# Shaping a minibinder against a bacterial antibiotic biosynthesis monooxygenase

Our target was an antibiotic biosynthesis monooxygenase from bacteria.

Here is the target sequence: MFIALYQWKVKEGYEKKFQEGWHRRTKEIYQNCGSFGSRLHQAEDGTWVAYAQWPDRRTYDAAQSIAVIDTDARMMFRESVEESYPDIYMNVVDDLLQAEEYL

And here is the starting minibinder: QPYSFADFTKEQKILFLMSFIPAALKLLEEPPKLKSKPAEAFKKFAGMSEDEKEAKLQNMSDDELIELHKLYKELLRELAALQ

Modelled complex:
Amino acid sequence: MFIALYQWKVKEGYEKKFQEGWHRRTKEIYQNCGSFGSRLHQAEDGTWVAYAQWPDRRTYDAAQSIAVIDTDARMMFRESVEESYPDIYMNVVDDLLQAEEYL
Amino acid sequence: QPYSFADFTKEQKILFLMSFIPAALKLLEEPPKLKSKPAEAFKKFAGMSEDEKEAKLQNMSDDELIELHKLYKELLRELAALQ
């Protein structure tokens, strides 16, 4: 399983716009492009962090070339970001997450 | 804006599939040479111009467009299983 980790600094006062843009764009990707899903987090220092699961790197790479239908969501996301930190790409080597039924 | 392909307008479905076709063909360039139903469905577009691809998609029914998108996801699962 392939993992992409994203980190952003969000413009002050843009947090709701950022969250809505991220939510709509991520649901479009999840529903259509073969993602296993994602979680959005805010770190204690205020940095925004998204964790995304993919079956493999190839599926992730193919998704990067797919057209964006919800261009308003993409714009809301882009307008709200002050800085994008370098992405981190990882492979799962040991998986001890609990089943989602506890959620 | 709908999130699911089935709920997109026909124009949005075609826009999406116009980007899926080159992604699928790129994936199929590498070994092993697949002959599965998903692989063959996308190989039918090989060598077509952008106008020819769009014309072909415009002539497809809504159900045929939905099936082609489903076949793209099946192609991804098939390729992931070969790792």
């Amino acid at each position: 399983m392939f993992i992409a980790l994203y980190q952003w600094k969000v413009k002050e006062g843009y947090e709701k716009k950022f969250q809505e843009g991220w939510h709509r764009r991520t649901k479009e990707i999840y529903q259509n492009c073969g993602s296993f899903g994602s979680r959005l987090h805010q770190a204690e220092d205020g940095t925004w962090v998204a964790y995304a699961q993919w079956p493999d790197r190839r599926t992730y790479d193919a998704a990067q070339s797919i057209a964006v239908i919800d261009t308003d969501a993409r714009m809301m996301f882009r307008e709200s970001v002050e800085e994008s930190y370098p992405d981190i790409y990882m492979n799962v080597v040991d998986d001890l997450l609990q089943a989602e039924e506890y959620l | 804006q709908p999130y699911s392909f089935a709920d997109f307008t026909k124009e949005q479905k075609i826009l999406f599939l116009m980007s899926f076709i080159p992604a699928a063909l790129k994936l199929l360039e590498e070994p092993p040479k697949l002959k599965s139903k998903p692989a063959e469905a996308f190989k039918k577009f090989a060598g077509m111009s952008e106008d020819e691809k769009e014309a072909k998609l415009q002539n497809m029914s809504d159900d045929e467009l939905i099936e082609l998108h489903k076949l793209y996801k099946e192609l991804l699962r098939e390729l992931a299983a070969l790792q």

Everything I say about structures and binding comes from computational predictions, and none of it was measured.

## The N-terminal loop and helix 1

The first candidate carried S4N, in the binder's N-terminal loop. When this change was modelled, the complex was greatly destabilized relative to the starting design. S4 had only brushed the target's Q31 and N32, yet with asparagine the binder could not be placed reliably. Such light contacts hardly explain so large a loss. The starting design remained the running best.

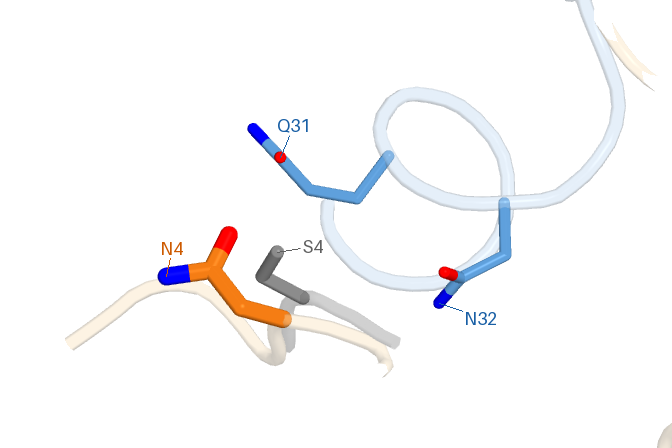
S4N beside target Q31 and N32, with the old side chain in gray, the new one in orange and the target's residues in blue. Here and below, any dashes link polar atoms that lie close in one sampled model; some don't hold up in repeat predictions, and the text doesn't count them.

Next came S19H, in helix 1. Modelled with the target, this variant seemed a far weaker binder. S19 had rested against target I66 and A67 and formed a hydrogen bond to the A67 backbone, whereas histidine left the binding arrangement uncertain. I suspect a ring was too bulky for a place where a small hydroxyl reached the target's main chain.

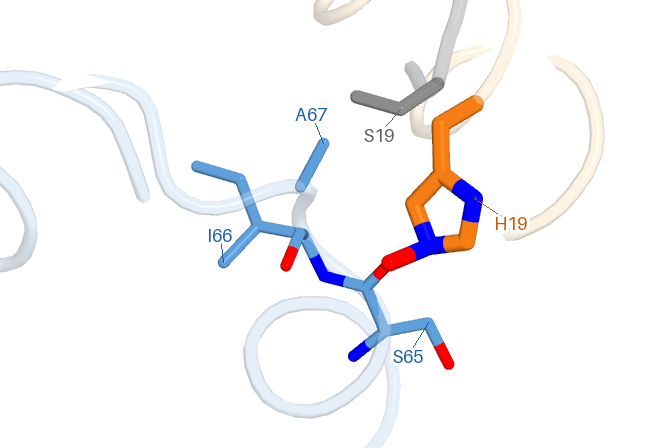
S19H with target S65, I66 and A67.

The binder bearing Y3N, back in the loop, was predicted to stick far worse than the running best. Y3 had lain against target R24, K27 and Q31, while its backbone hydrogen-bonded to target N32. Asparagine gave no dependable complex. An aromatic ring offers a broad face to the carbon stems of long polar side chains, and a short amide probably could not replace it.

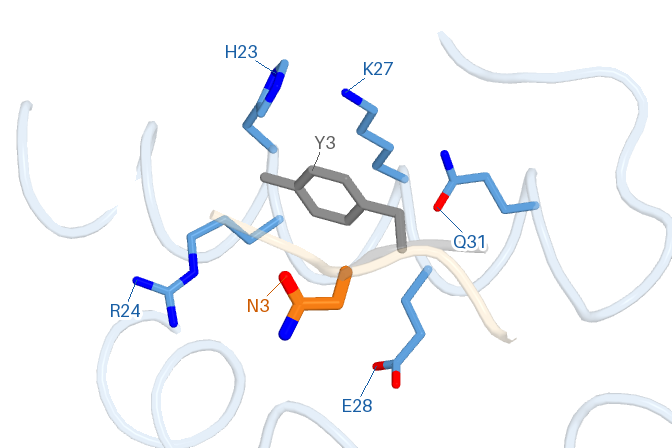
Y3N among target H23, R24, K27, E28 and Q31.

## The C-terminal tip

At the other end of the binder, Q83V left predicted affinity about level. Q83 had leaned on target D56, while valine only grazed target R58. The glutamine's contact apparently contributed little, and the change was not kept.

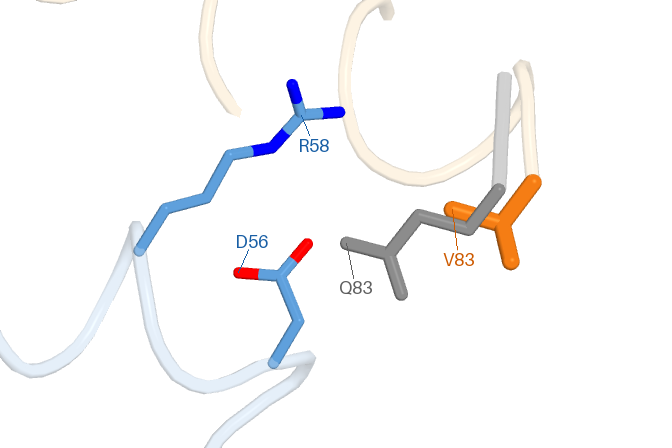
Q83V near target D56 and R58.

## Around the target's N32 and I69

For F8S, in the binder's N-terminal loop, the computed effect on binding was a large decrease. F8 had made a hydrophobic contact with target I69, and with serine no trustworthy placement emerged. A small polar side chain presumably left that isoleucine poorly covered.

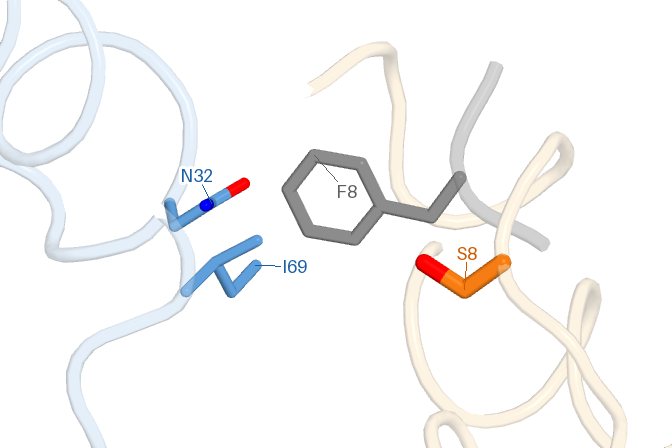
F8S with target N32 and I69.

The same swap in helix 1, F16S, probably bound far worse, according to the prediction. F16 had reached across target N32, I66, A67 and I69, linking two separate stretches of the target chain. The serine variant found no clear seat, which suggests that the ring's bulk and nonpolar surface helped anchor the helix.

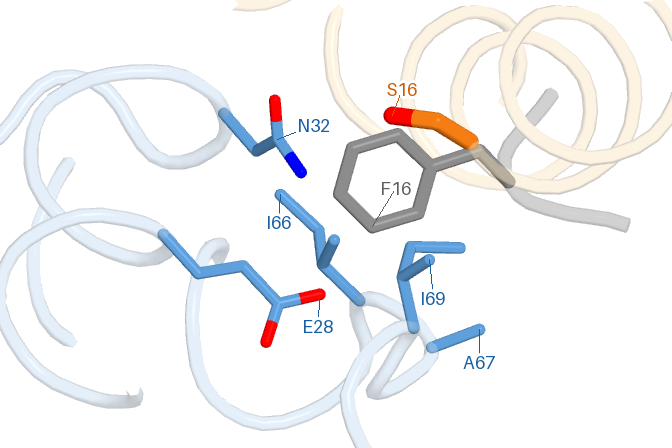
F16S surrounded by target E28, N32, I66, A67 and I69.

When Y3T was modelled in the loop, the complex was destabilized. Here we did have a structure to read. Of the tyrosine's contacts with target R24, K27, Q31 and N32, threonine kept just a faint touch on Q31. Binder F5 and H69 also lost their hydrogen bonds to N32, and H69 no longer lay against it. New contacts from binder F16 to target E28 and from binder L27 to target A62 did not compensate. Threonine cost less than asparagine had, but both results suggest the ring helped position the loop.

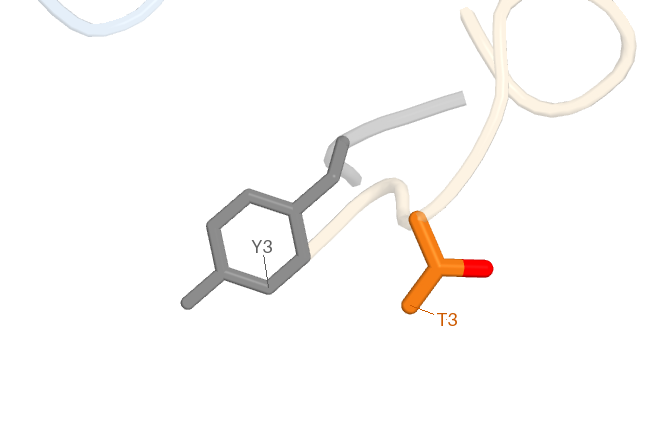
Y3T, with the old binder laid onto the new pose and no target residue near enough to draw.

The S19T variant, modelled in complex, seemed a much weaker binder. Threonine keeps a hydroxyl like the one with which this helix 1 serine had bonded to the backbone of target A67, yet the binder's position became unreliable. Taken with histidine, this suggests that the space beside target I66 and A67 had no room even for an extra methyl group.

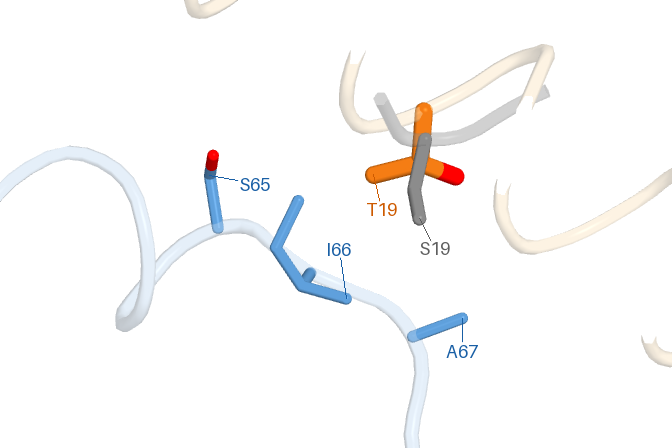
S19T laid onto the earlier design's pose, with target S65, I66 and A67.

The binder bearing F16R was expected to hold the target far less well than the running best. The phenylalanine's contacts with target N32, I66, A67 and I69 gave way to a poorly defined complex. Arginine is large, so size alone seemed insufficient. Its charge probably suited this mostly nonpolar patch badly.

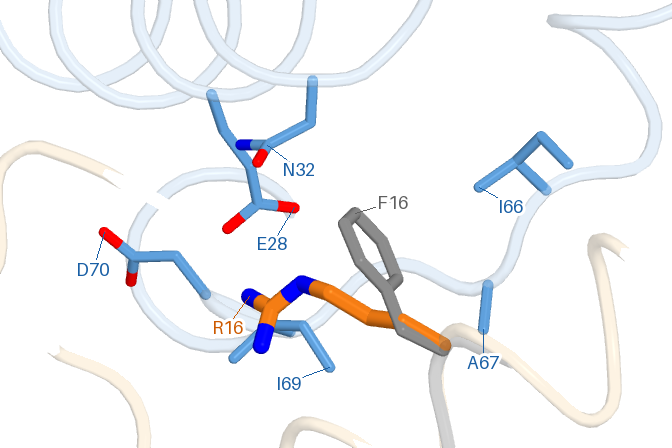
F16R laid onto the earlier design's pose, with target E28, N32, I66, A67, I69 and D70.

With H69Y, in helix 4, predicted affinity went sharply down. Binder H69 had sat against target N32 and hydrogen-bonded to its backbone, and tyrosine yielded no convincing arrangement. Tyrosine holds its polar group farther out, so it may have been unable to make that bond without crowding the interface.

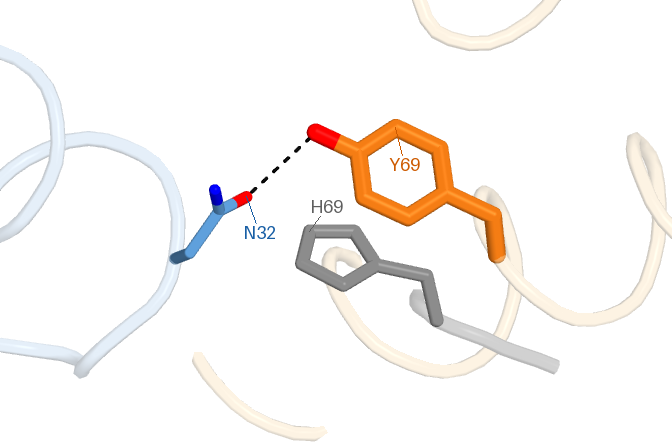
H69Y beside target N32.

## Helix 1 along the target's R58 to I66

For L27Y, in helix 1, the prediction was a steep drop in binding. Binder L27 had rested on target R58, whereas the tyrosine variant could not be positioned with any certainty. Leucine can fit along an arginine's carbon stem, and a longer, rigid side chain may have been too much. The running best was still the starting design.

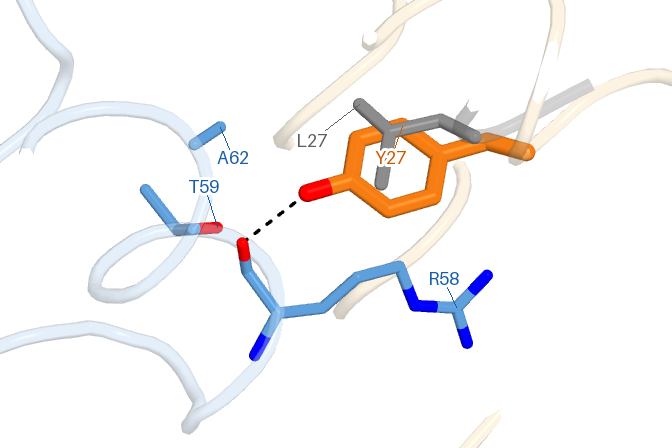
L27Y with target R58, T59 and A62.

A turn earlier in that helix, the A23P variant probably bound better, going by the model. A23 had only skimmed target A62, S65 and I66, but proline settled against A62. Binder E30 also gained a salt bridge to target R58, while binder L79 lost its packing on that arginine. Proline often bends a helix, and here a bend, or simply the ring's extra surface, may have improved the fit. This candidate became the running best.

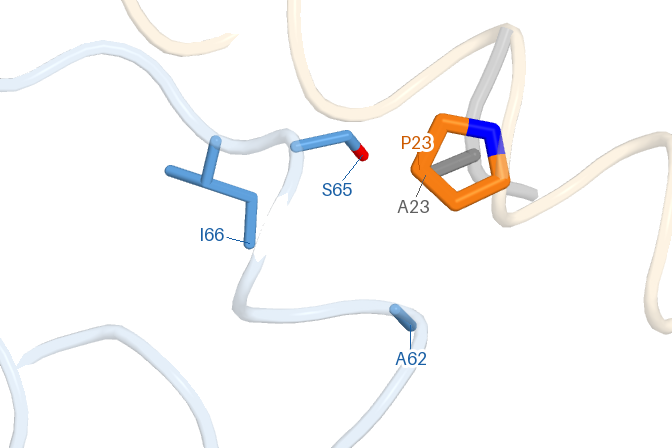
A23P facing target A62, S65 and I66.

When E30I was modelled on that new background, the stability of the complex was essentially unaffected. This helix 1 position lost its salt bridge to target R58, and isoleucine found no lasting partner. Binder L27 also let go of R58, but its neighbor L28 took up packing and a backbone hydrogen bond there. Binder F16 traded target A67 for C33. These adjustments may have offset the lost charge pair, and E30 stayed.

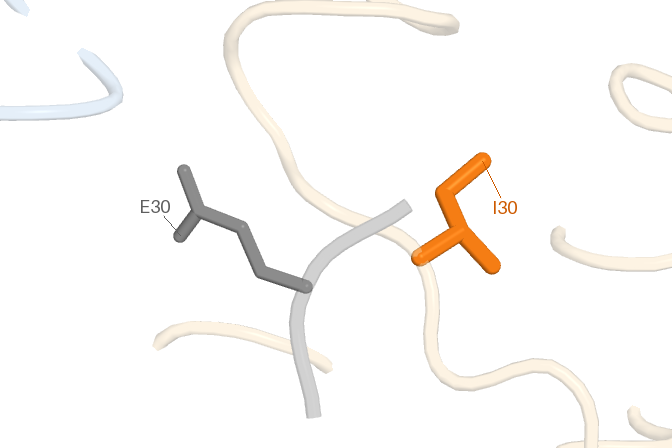
E30I, with the old binder laid onto the new pose and no target residue within drawing range.

The next candidate made the change F20A, also in helix 1. In the modelled complex it seemed a far stronger binder. Alanine touched target I66, as phenylalanine had, so the differences lay elsewhere. Binder F8 gained target N32, and binder F16 gained target C33 while releasing A67 and I69. Binder Q1 left I69 too. My reading is that removing the ring let its neighbors settle toward N32 and C33. F20A joined A23P in the running best.

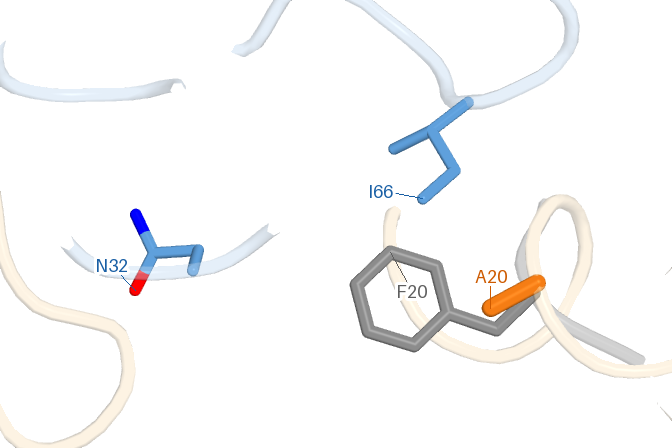
F20A with target N32 and I66.

## Helix 4 and the target's F36

The binder bearing R77M was predicted to stick about as well as the running best. R77 had hydrogen-bonded to the backbone of target G34 and lain against target F36. Methionine kept only the F36 contact, which suggests that a long side chain against the ring was enough. The change was not carried forward.

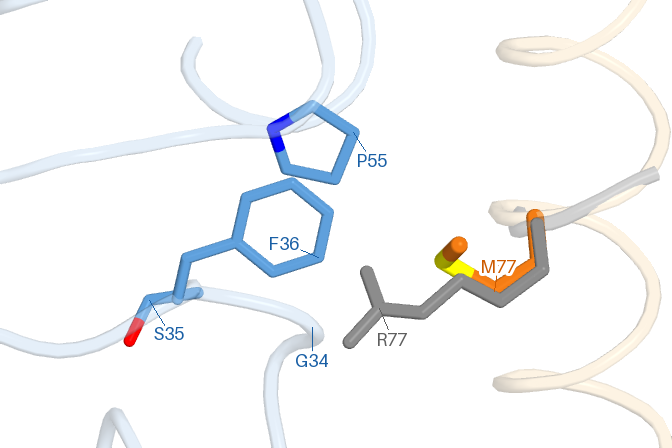
R77M near target G34, S35, F36 and P55.

## The loop after helix 1

With P31E, predicted affinity went up. Binder P31 had made no consistent contact with the target, whereas glutamate formed a salt bridge to target R58, alongside that of binder E30. Binder P23 gained target S65, and binder A20 and Y72 both lost target I66. The added charge pairing is a plausible explanation, although freeing the loop from proline may also have helped. This became the running best.

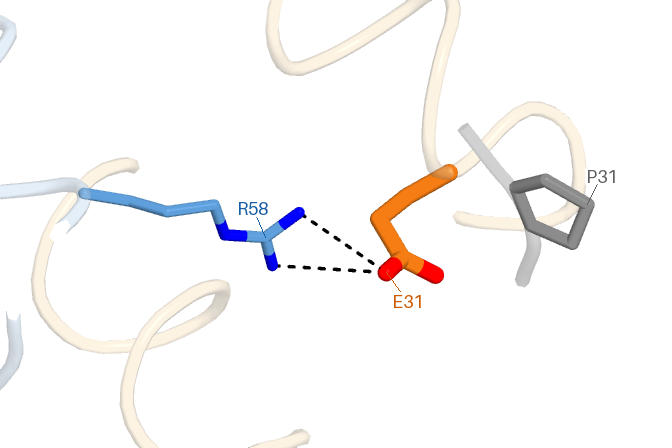
P31E beside target R58.

## Helix 1 at the target's N32 and C33

For F16I, the computed change in binding was a large decrease. By now F16 lay against target N32, C33 and I66, while isoleucine reached N32 and I69. Binder Y3 lost its contact with target R24 and its backbone hydrogen bond to N32, and binder S4 lost its hydrogen bond to target Q31. New contacts from binder Y72 to target I66 and from binder A80 to target P55 did not make up for this. With serine and arginine in mind, I infer that this site favored a flat aromatic ring, beyond mere size or hydrophobicity.

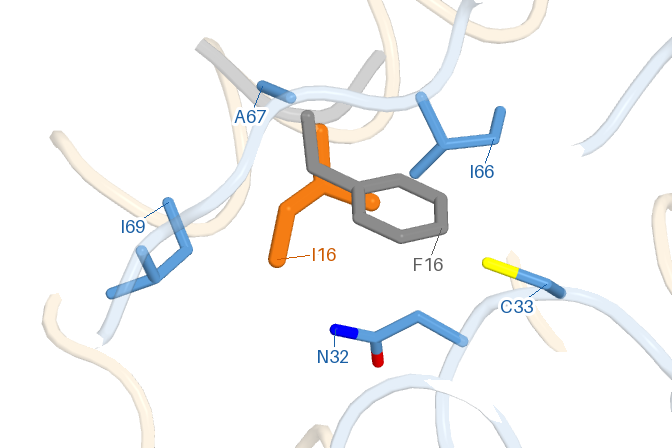
F16I among target N32, C33, I66, A67 and I69.

## The whole interface

The best design overall carried F20A, A23P and P31E. Its interface was modelled with confidence, and it was predicted to bind far better than the start.

Here is its sequence: QPYSFADFTKEQKILFLMSAIPPALKLLEEEPKLKSKPAEAFKKFAGMSEDEKEAKLQNMSDDELIELHKLYKELLRELAALQ

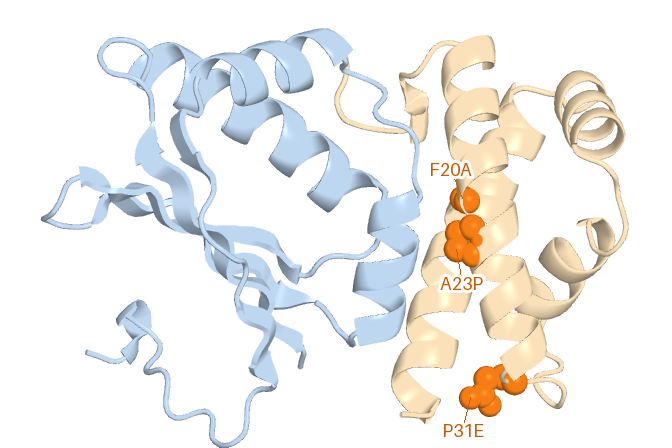
The whole final complex, with the target pale blue, the binder pale orange and the side chains changed by F20A, A23P and P31E as orange spheres.

So what did this target want from a binder? The predictions favored aromatic rings at binder positions 3, 8 and 16: tyrosine along target R24 and K27, and phenylalanines around target N32, C33, I66 and I69. They favored serine at binder positions 4 and 19 and histidine at 69, hydrogen-bonding to target Q31, A67 and N32, respectively. Farther along helix 1 they preferred a compact surface, with alanine at 20, proline at 23 and leucine at 27, followed by glutamate at 31 to meet target R58.

Binder positions 30, 77 and 83 each tolerated the one alternative tried. What the predictions advised against was giving up those aromatic anchors, keeping a bulky ring at 20, or enlarging the side chains at 4, 19, 27 and 69.